# Mutating a minibinder against an ArsR family regulator

Our target was a bacterial transcriptional regulator of the ArsR family: MLEKSYKKMAEYFKALSHPTRIKIIELVAEKERCVCEMMEILNLDQSHISRHLTILRSMEIVEDRREGNRVFYNLKDRESLDLIQTVKKKFFD

Our starting point was a 93-residue minibinder: GGGSSSSEEIEENEEEFAYYMTIFIGLFELFLRLIRNLDDDDDDDDVEEAIDYLERIFLDSFRESYEEARAEGVSDEILERYWNRLRAVIAAR

In silico complex, binder last:
């Protein structure tokens, strides 16, 4: 069990610690997207993408916006994208 | 190529797996560096506990992604390549 002083940092890193969530962050950073659009792009069913979105939302990395019956997601935490881009620059130039 | 979309599809899945897994493992290396750069001598046990927790999270996420990638036709050679890269990062921590 993590000590209190590192708990928030570890949970933030946990949210970034999945290839699918990395892909979601890149998608919503490009533009705001509805859940149905992300399901198509990622070829994931609703239960699978909801699990990942819940994790990202709980750490305030993404935020949702409701418009009628549709739910849209956008990037809330730009630092998460910056971390991904830092790694990409190291390995992909 | 028409007719053999499964072969082209497998190649695309392998390239996508390699791309996101490179970022995923790179994030693990980055997070280890960030945690270790904390200069608080009072919390050395907290640092080690956070590293152990992150290691477990990355191993769990890797296993899930491994199983999904294998189901999509990614070869055992490519799967093992990234497993060995992750193990090398863990061993060097």
């Amino acid at each position: 069990m993590l000590e209190k002083s590192y708990k928030k940092m570890a949970e933030y890193f946990k949210a970034l610690s999945h290839p699918t969530r990395i892909k979601i962050i890149e998608l919503v950073a490009e533009k705001e997207r509805c859940v149905c659009e992300m399901m198509e792009i990622l070829n994931l069913d609703q239960s699978h993408i909801s699990r990942h979105l819940t994790i990202l939302r709980s750490m305030e990395i993404v935020e949702d916006r409701r418009e009628g019956n549709r739910v849209f997601y956008n990037l809330k935490d730009r630092e998460s994208l910056d971390l991904i881009q830092t790694v990409k620059k190291k390995f992909f130039d | 190529g028409g007719g053999s979309s499964s072969s082209e599809e497998i190649e695309e899945n392998e390239e996508e797996f390699a791309y996101y897994m490179t970022i995923f493992i790179g994030l693990f290396e980055l997070f280890l560096r960030l945690i270790r750069n904390l200069d608080d001598d009072d919390d050395d046990d907290d640092v080690e506990e956070a590293i152990d927790y992150l290691e477990r999270i990355f191993l769990d996420s890797f296993r899930e992604s491994y199983e999904e990638a294998r189901a999509e036709g990614v070869s055992d050679e490519i799967l093992e390549r990234y497993w060995n890269r992750l193990r090398a990062v863990i061993a060097a921590r």

The site was mostly helical. The binder's first helix lay across target F13, I22, L83, V87, F91 and F92, while its second helix ran past target Y6, A10, K14 and H18. All structures and outcomes here were predicted, and none was checked by experiment.

## L34→M and D39→A

L34→M with D39→A seemed to enhance predicted affinity. On the binder's first helix, L34 had only grazed target F13, whereas the longer, flexible methionine settled against the ring. Position 39 made no lasting contact either way. Better packing was a plausible cause, although neither mutation was tried alone. Both were carried forward.

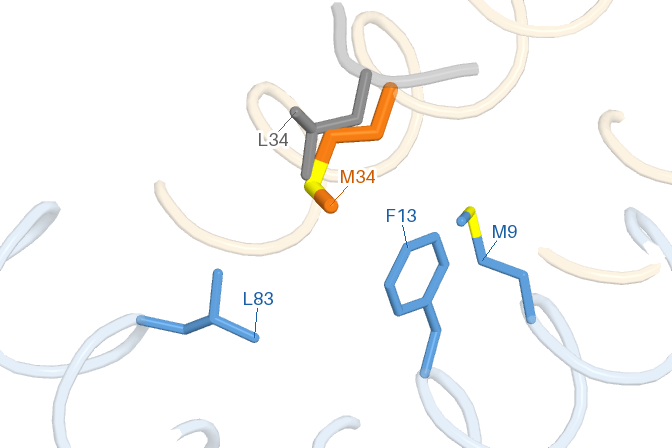
Here is L34→M, with the old side chain gray, the new one orange, and target M9, F13 and L83 blue. Here and below, any dashes link polar atoms that lie close in one sampled model; the description keeps to bonds found in a majority of the models.

## T22→L, L27→V, Y53→W and E64→A

Introducing T22→L, L27→V, Y53→W and E64→A sharply lowered computed affinity, so they were dropped. The mutant could not be placed reliably. Previously, binder T22 and L27 had covered hydrophobic target residues, while Y53 and E64 had hydrogen-bonded to target E11 and H18, respectively. Disturbing any of these could have mattered.

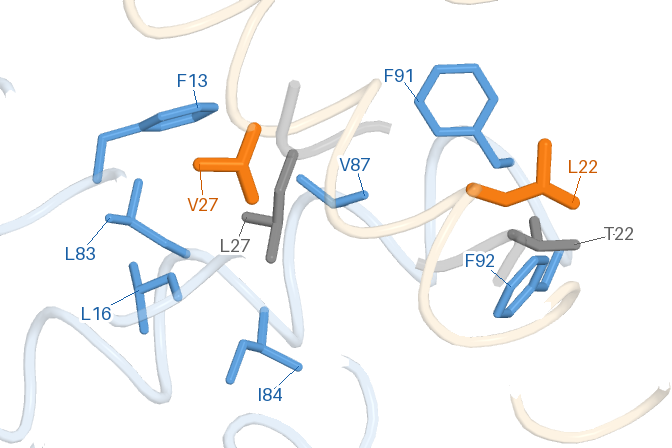
L27→V and T22→L appear with target L83, I84, V87, F91 and F92.

## L27→A, F31→K, L38→K and F58→Y

For L27→A, F31→K, L38→K and F58→Y, predicted affinity went steeply down, and no dependable pose emerged. Binder F31 had rested on target F13 and L16, and binder L38 on target M9. Charged lysines probably suited those greasy surfaces poorly, but the blame could not be divided among the mutations.

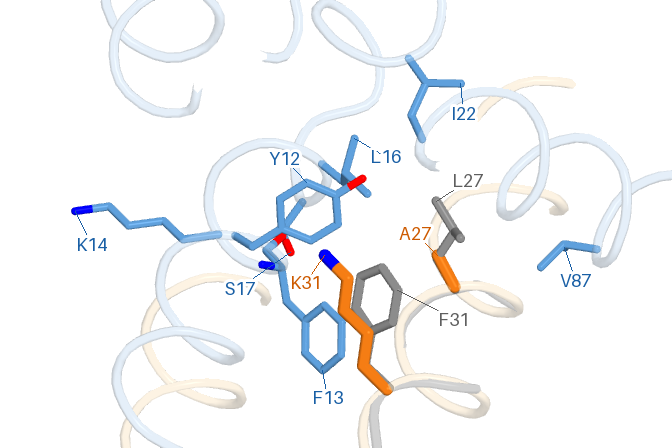
L27→A and F31→K are overlaid on the earlier pose, near target F13, L16, I22 and V87.

## G26→V

Computationally, the binder carrying G26→V bound much less favorably than the best design so far. In the first helix, valine pressed against target V87 and F91, which glycine had only skimmed, while binder Y19 lost its packing against target K88. Perhaps the branched side chain wedged apart two closely fitting surfaces.

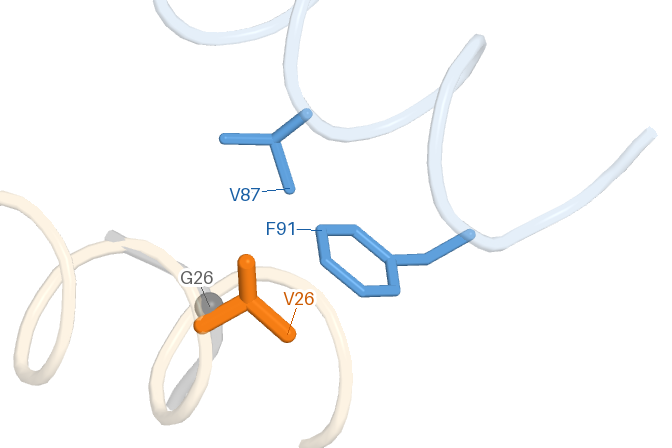
G26→V is shown beside target V87 and F91.

## L30→F and F31→Y

The L30→F, F31→Y mutant was predicted to be a far worse binder than the best design so far. Binder F30 made fuller contact with target L83 and V87, but Y31 kept only target F13 and lost target L16. Binder I35 also left target F13. Crowding at position 30 or a buried hydroxyl at 31 might have been responsible.

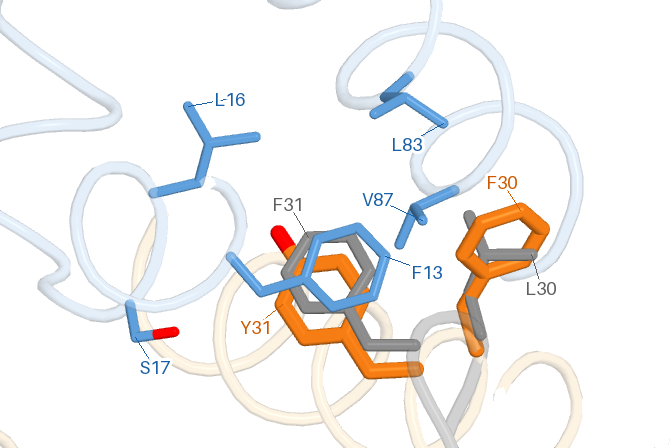
F31→Y and L30→F appear with target F13, L16, L83 and V87.

## Y19→E

Y19→E amounted to a large predicted setback. This first-helix tyrosine had hydrogen-bonded to target K88 and lain against both that lysine and target F92. Glutamate merely brushed F92 and formed no salt bridge with the lysine. Apparently, opposite charge could not replace the ring and its hydroxyl.

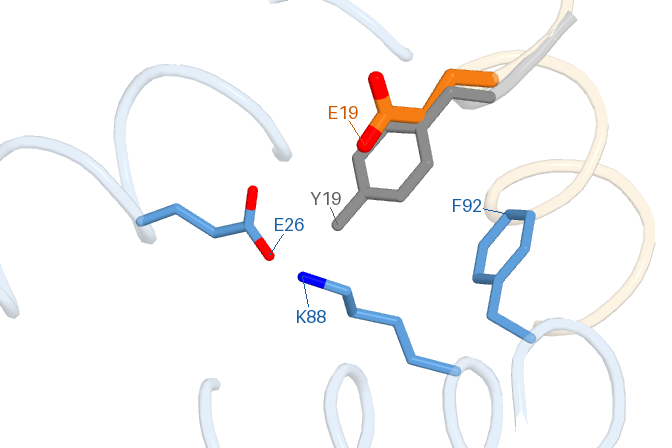
Here is Y19→E with target E26, K88 and F92.

## Y20→F, E29→D, A50→Y and E68→D

Together, Y20→F, E29→D, A50→Y and E68→D seemed to diminish modelled affinity greatly. Binder F20 lacked the hydrogen bond to target E26, and both shorter aspartates lost faint contacts. On the second helix, Y50 reached target Y6 and K7 and hydrogen-bonded to the backbone of target E3. Those additions did not rescue the set, and the culprit remained unclear.

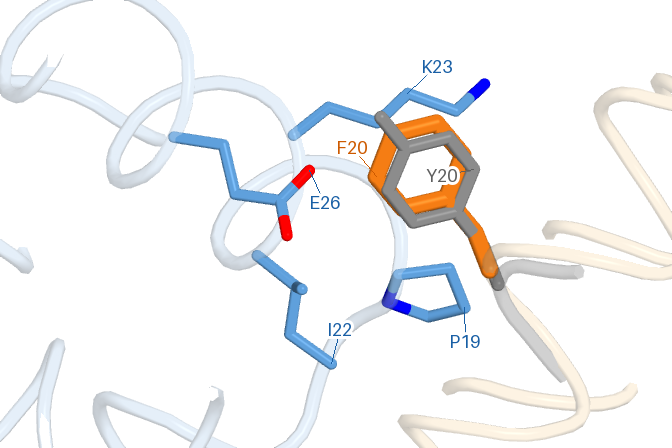
Y20→F is shown among target P19, I22, K23 and E26.

## F31→G

Introducing F31→G lowered the binder's predicted affinity. Without its ring, this position lost target L16 and scarcely reached target F13. New contacts from binder Y20, L27 and L30 did not compensate. Glycine probably left a hydrophobic gap, and may also have loosened the first helix.

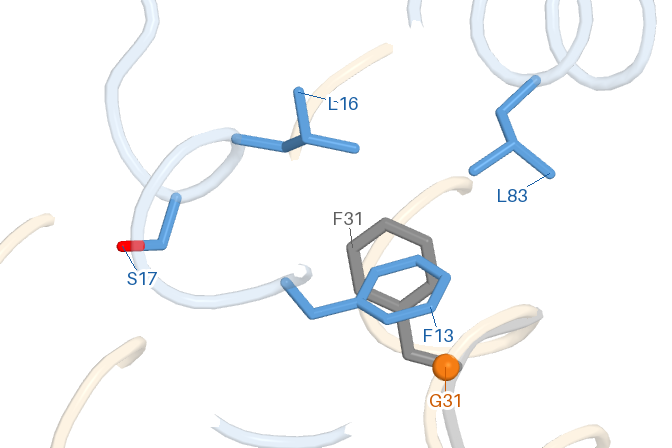
F31→G appears with target F13, L16, S17 and L83.

## Y20→R, L38→Y, D46→Q and E64→S

With Y20→R, L38→Y, D46→Q and E64→S, computed affinity stayed about level. Binder Y38 added packing against target Y6, and Q46 removed a negative charge near target E3. However, binder R20 lost the hydrogen bond to target E26, and S64 lost the salt bridge to target R51. Gains and losses may have cancelled, and the set was not kept.

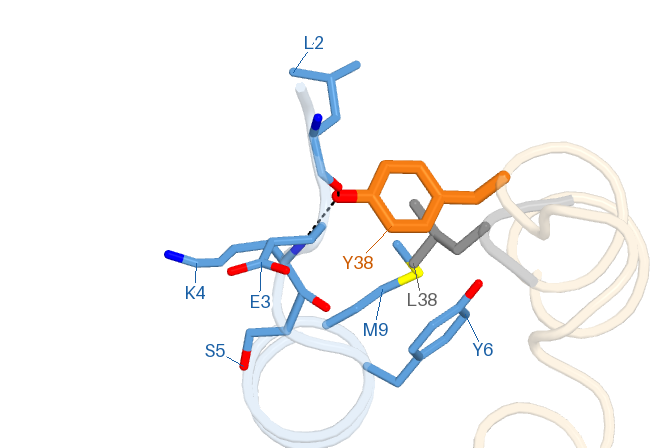
L38→Y is shown with target residues including Y6 and M9.

## D46→E

Computationally, the binder carrying D46→E bound more favorably than the best design so far, and replaced it. This second-helix residue still lay against target E3 and Y6, but the like charges were no longer close. The extra methylene may have let the carboxylate move aside. Elsewhere, binder D43 gained packing and a hydrogen bond with target Y6, and binder M34 reached target L83.

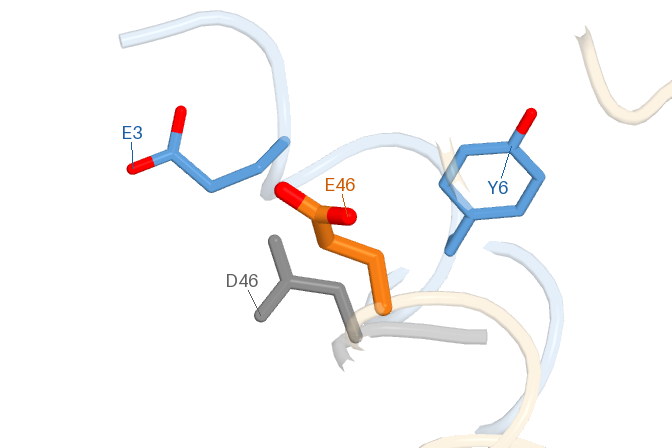
Here is D46→E beside target E3 and Y6.

## Y20→F, A50→G, S65→H and L86→V

The mutant with Y20→F, A50→G, S65→H and L86→V was predicted to be a better binder than the best design so far. Binder F20 gave up target K23 and E26 and lay across target S17, H18, P19 and I22. From the second helix, H65 leaned on target H18 and hydrogen-bonded to the backbone of target S17. Binder G50 hardly touched the target, and V86, in the third helix, made no lasting contact.

A closer fit around the target's S17–H18 loop may have helped. Still, Y20→F had also appeared in an unfavorable set, and no single mutation could take the credit. All four were carried forward.

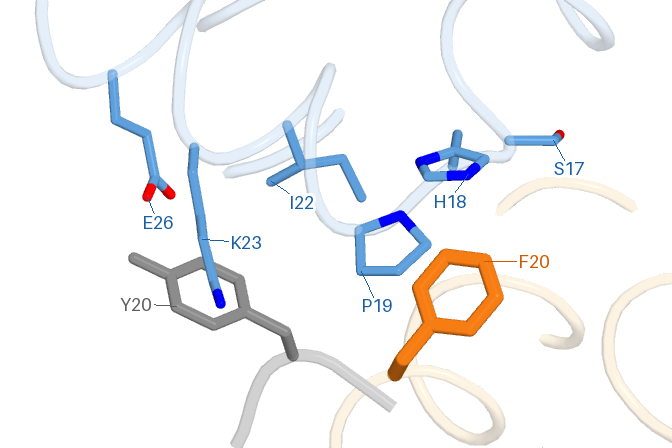
Y20→F appears with target S17, H18, P19, I22, K23 and E26.

## L38→Y

L38→Y alone came out as a neutral change in the prediction and was not kept. This first-helix position exchanged target M9 for target Y6, apparently trading one packing partner for an equivalent one.

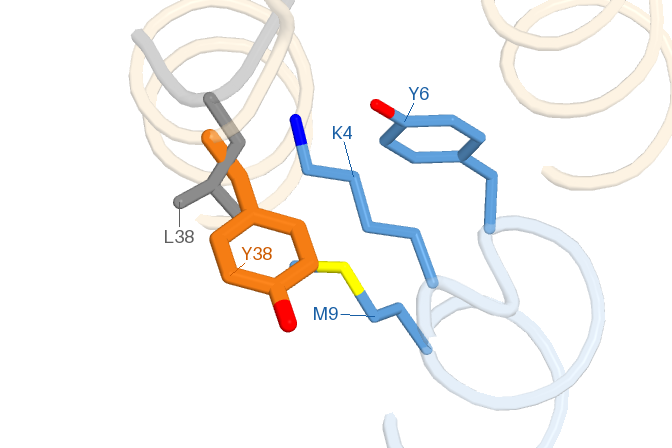
L38→Y is shown near target K4, Y6 and M9.

## F28→L

F28→L seemed to diminish predicted affinity severely. Both side chains reached from the first helix to target F13, so the contacts did not explain the loss. An aromatic ring may simply have fitted that partner better.

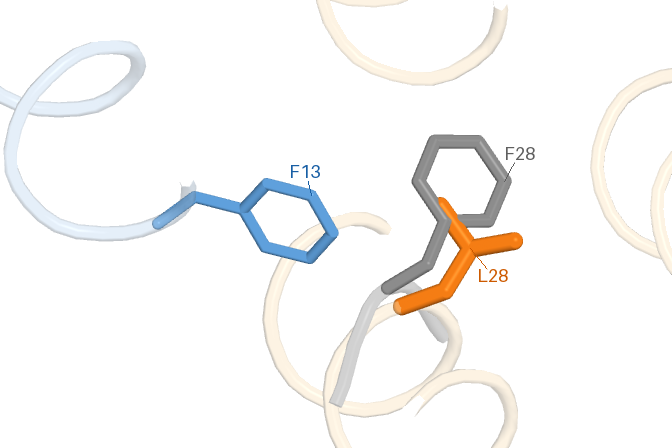
Here is F28→L next to target F13.

## D42→E

Introducing D42→E left computed affinity about the same, and the aspartate stayed. This binder loop position lost its salt bridge to target K4, and binder I23 slipped off target V87. Neither contact appeared essential.

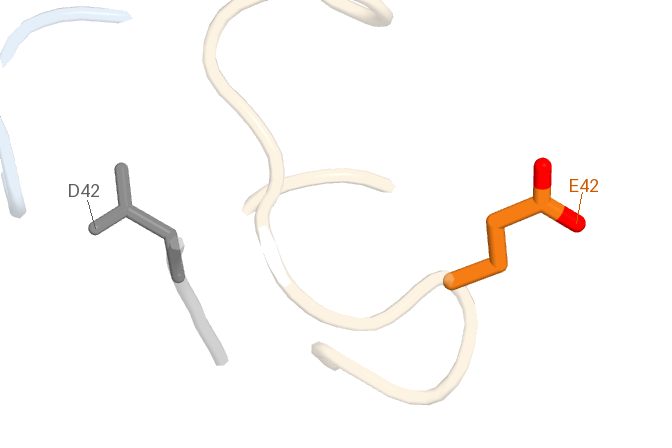
D42→E is shown with the old binder overlaid on the new pose and no target residue close enough to draw.

## F24→W, D42→N, G50→E and E68→Q

For F24→W, D42→N, G50→E and E68→Q, predicted affinity fell a long way. Binder W24 kept target F13 and S17 and added a hydrogen bond to the serine, while binder E50 met target Y6. Binder N42 lost the salt bridge to target K4, though that loss had been tolerated before. Extra bulk at 24 or 50 was a possible, unproven cause.

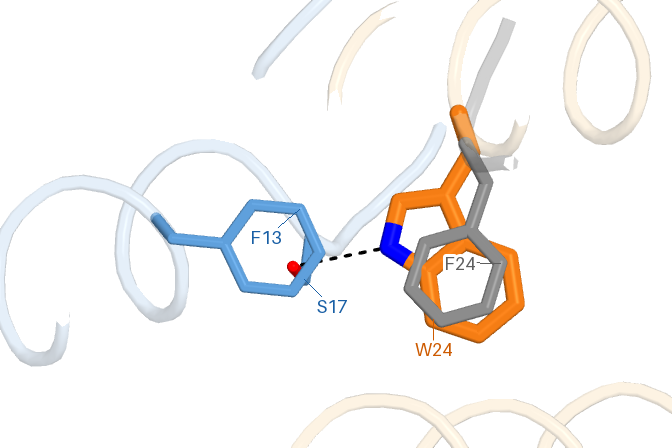
F24→W appears beside target F13 and S17.

## L27→G and I35→L

Computationally, the binder carrying L27→G and I35→L bound far less favorably than the best design so far, and its placement was uncertain. Binder L27 had bridged target F13, L83 and V87, while I35 had covered target Y6 and M9. Emptying position 27 seemed the harsher change, though it was not tested separately.

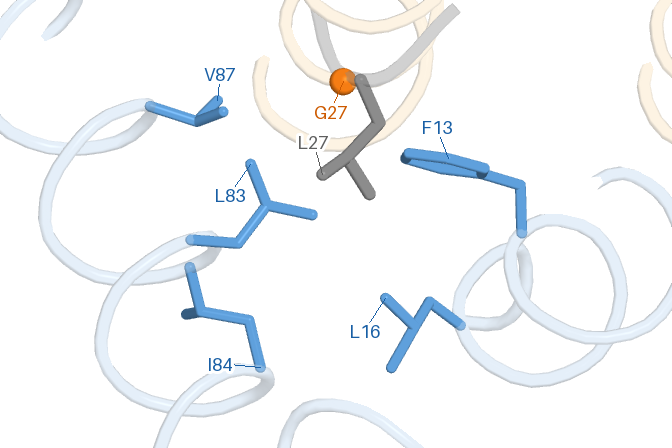
L27→G is shown with target F13, L16, L83, I84 and V87.

## L27→A, F31→I, L38→D and V47→D

The mutant with L27→A, F31→I, L38→D and V47→D was expected to be a much worse binder than the best design so far. No trustworthy arrangement emerged. Binder F31 had nestled among target M9, Y12, F13, L16 and L83, while binder L38 and V47 had covered target M9 and Y6. Shrinking two hydrophobic side chains and charging two others probably undermined that face.

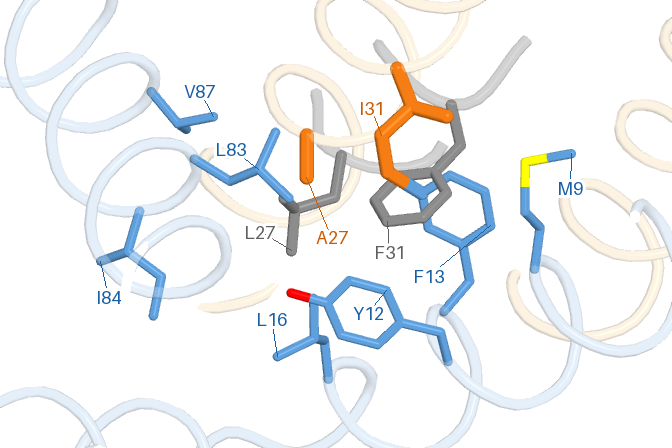
F31→I and L27→A appear among target M9, Y12, F13, L16, L83 and V87.

## The resulting design and what this target wanted

The best design overall had this sequence: GGGSSSSEEIEENEEEFAYFMTIFIGLFELFLRMIRNLADDDDDDEVEEGIDYLERIFLDSFREHYEEARAEGVSDEILERYWNRVRAVIAAR

It carried Y20→F, L34→M, D39→A, D46→E, A50→G, S65→H and L86→V. It was predicted to bind far better than the start, with a confidently modelled interface.

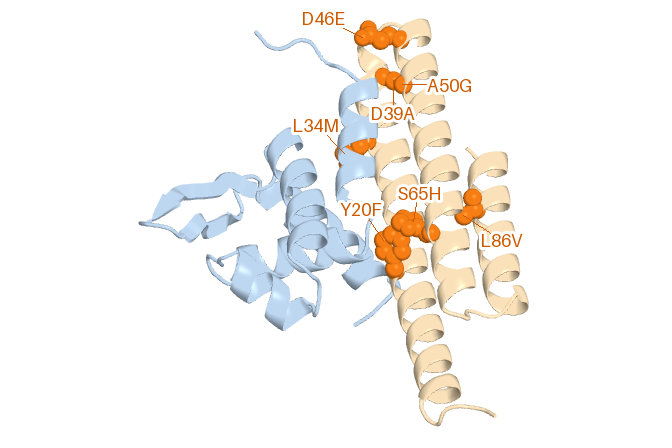
The whole complex shows the target in pale blue and the binder in pale orange, with the changed side chains as orange spheres.

The predictions favored a continuous hydrophobic face on the binder's first helix, with F24, F28 and F31 around target F13, and L27 reaching across to target L83 and V87. Single mutations supported tyrosine at 19, glycine at 26, and phenylalanine at 28 and 31. Every mutant that shrank L27 fared badly, though always with other changes present.

Toward the edges, the predictions favored glutamate over aspartate at 46, near target E3. Within combined mutations, they also favored methionine at 34, and F20 and H65 beside target S17 and H18. Binder position 38 tolerated tyrosine, and 42 tolerated glutamate. The things to avoid were added bulk at 26 and, most likely, cavities or charges in the hydrophobic face.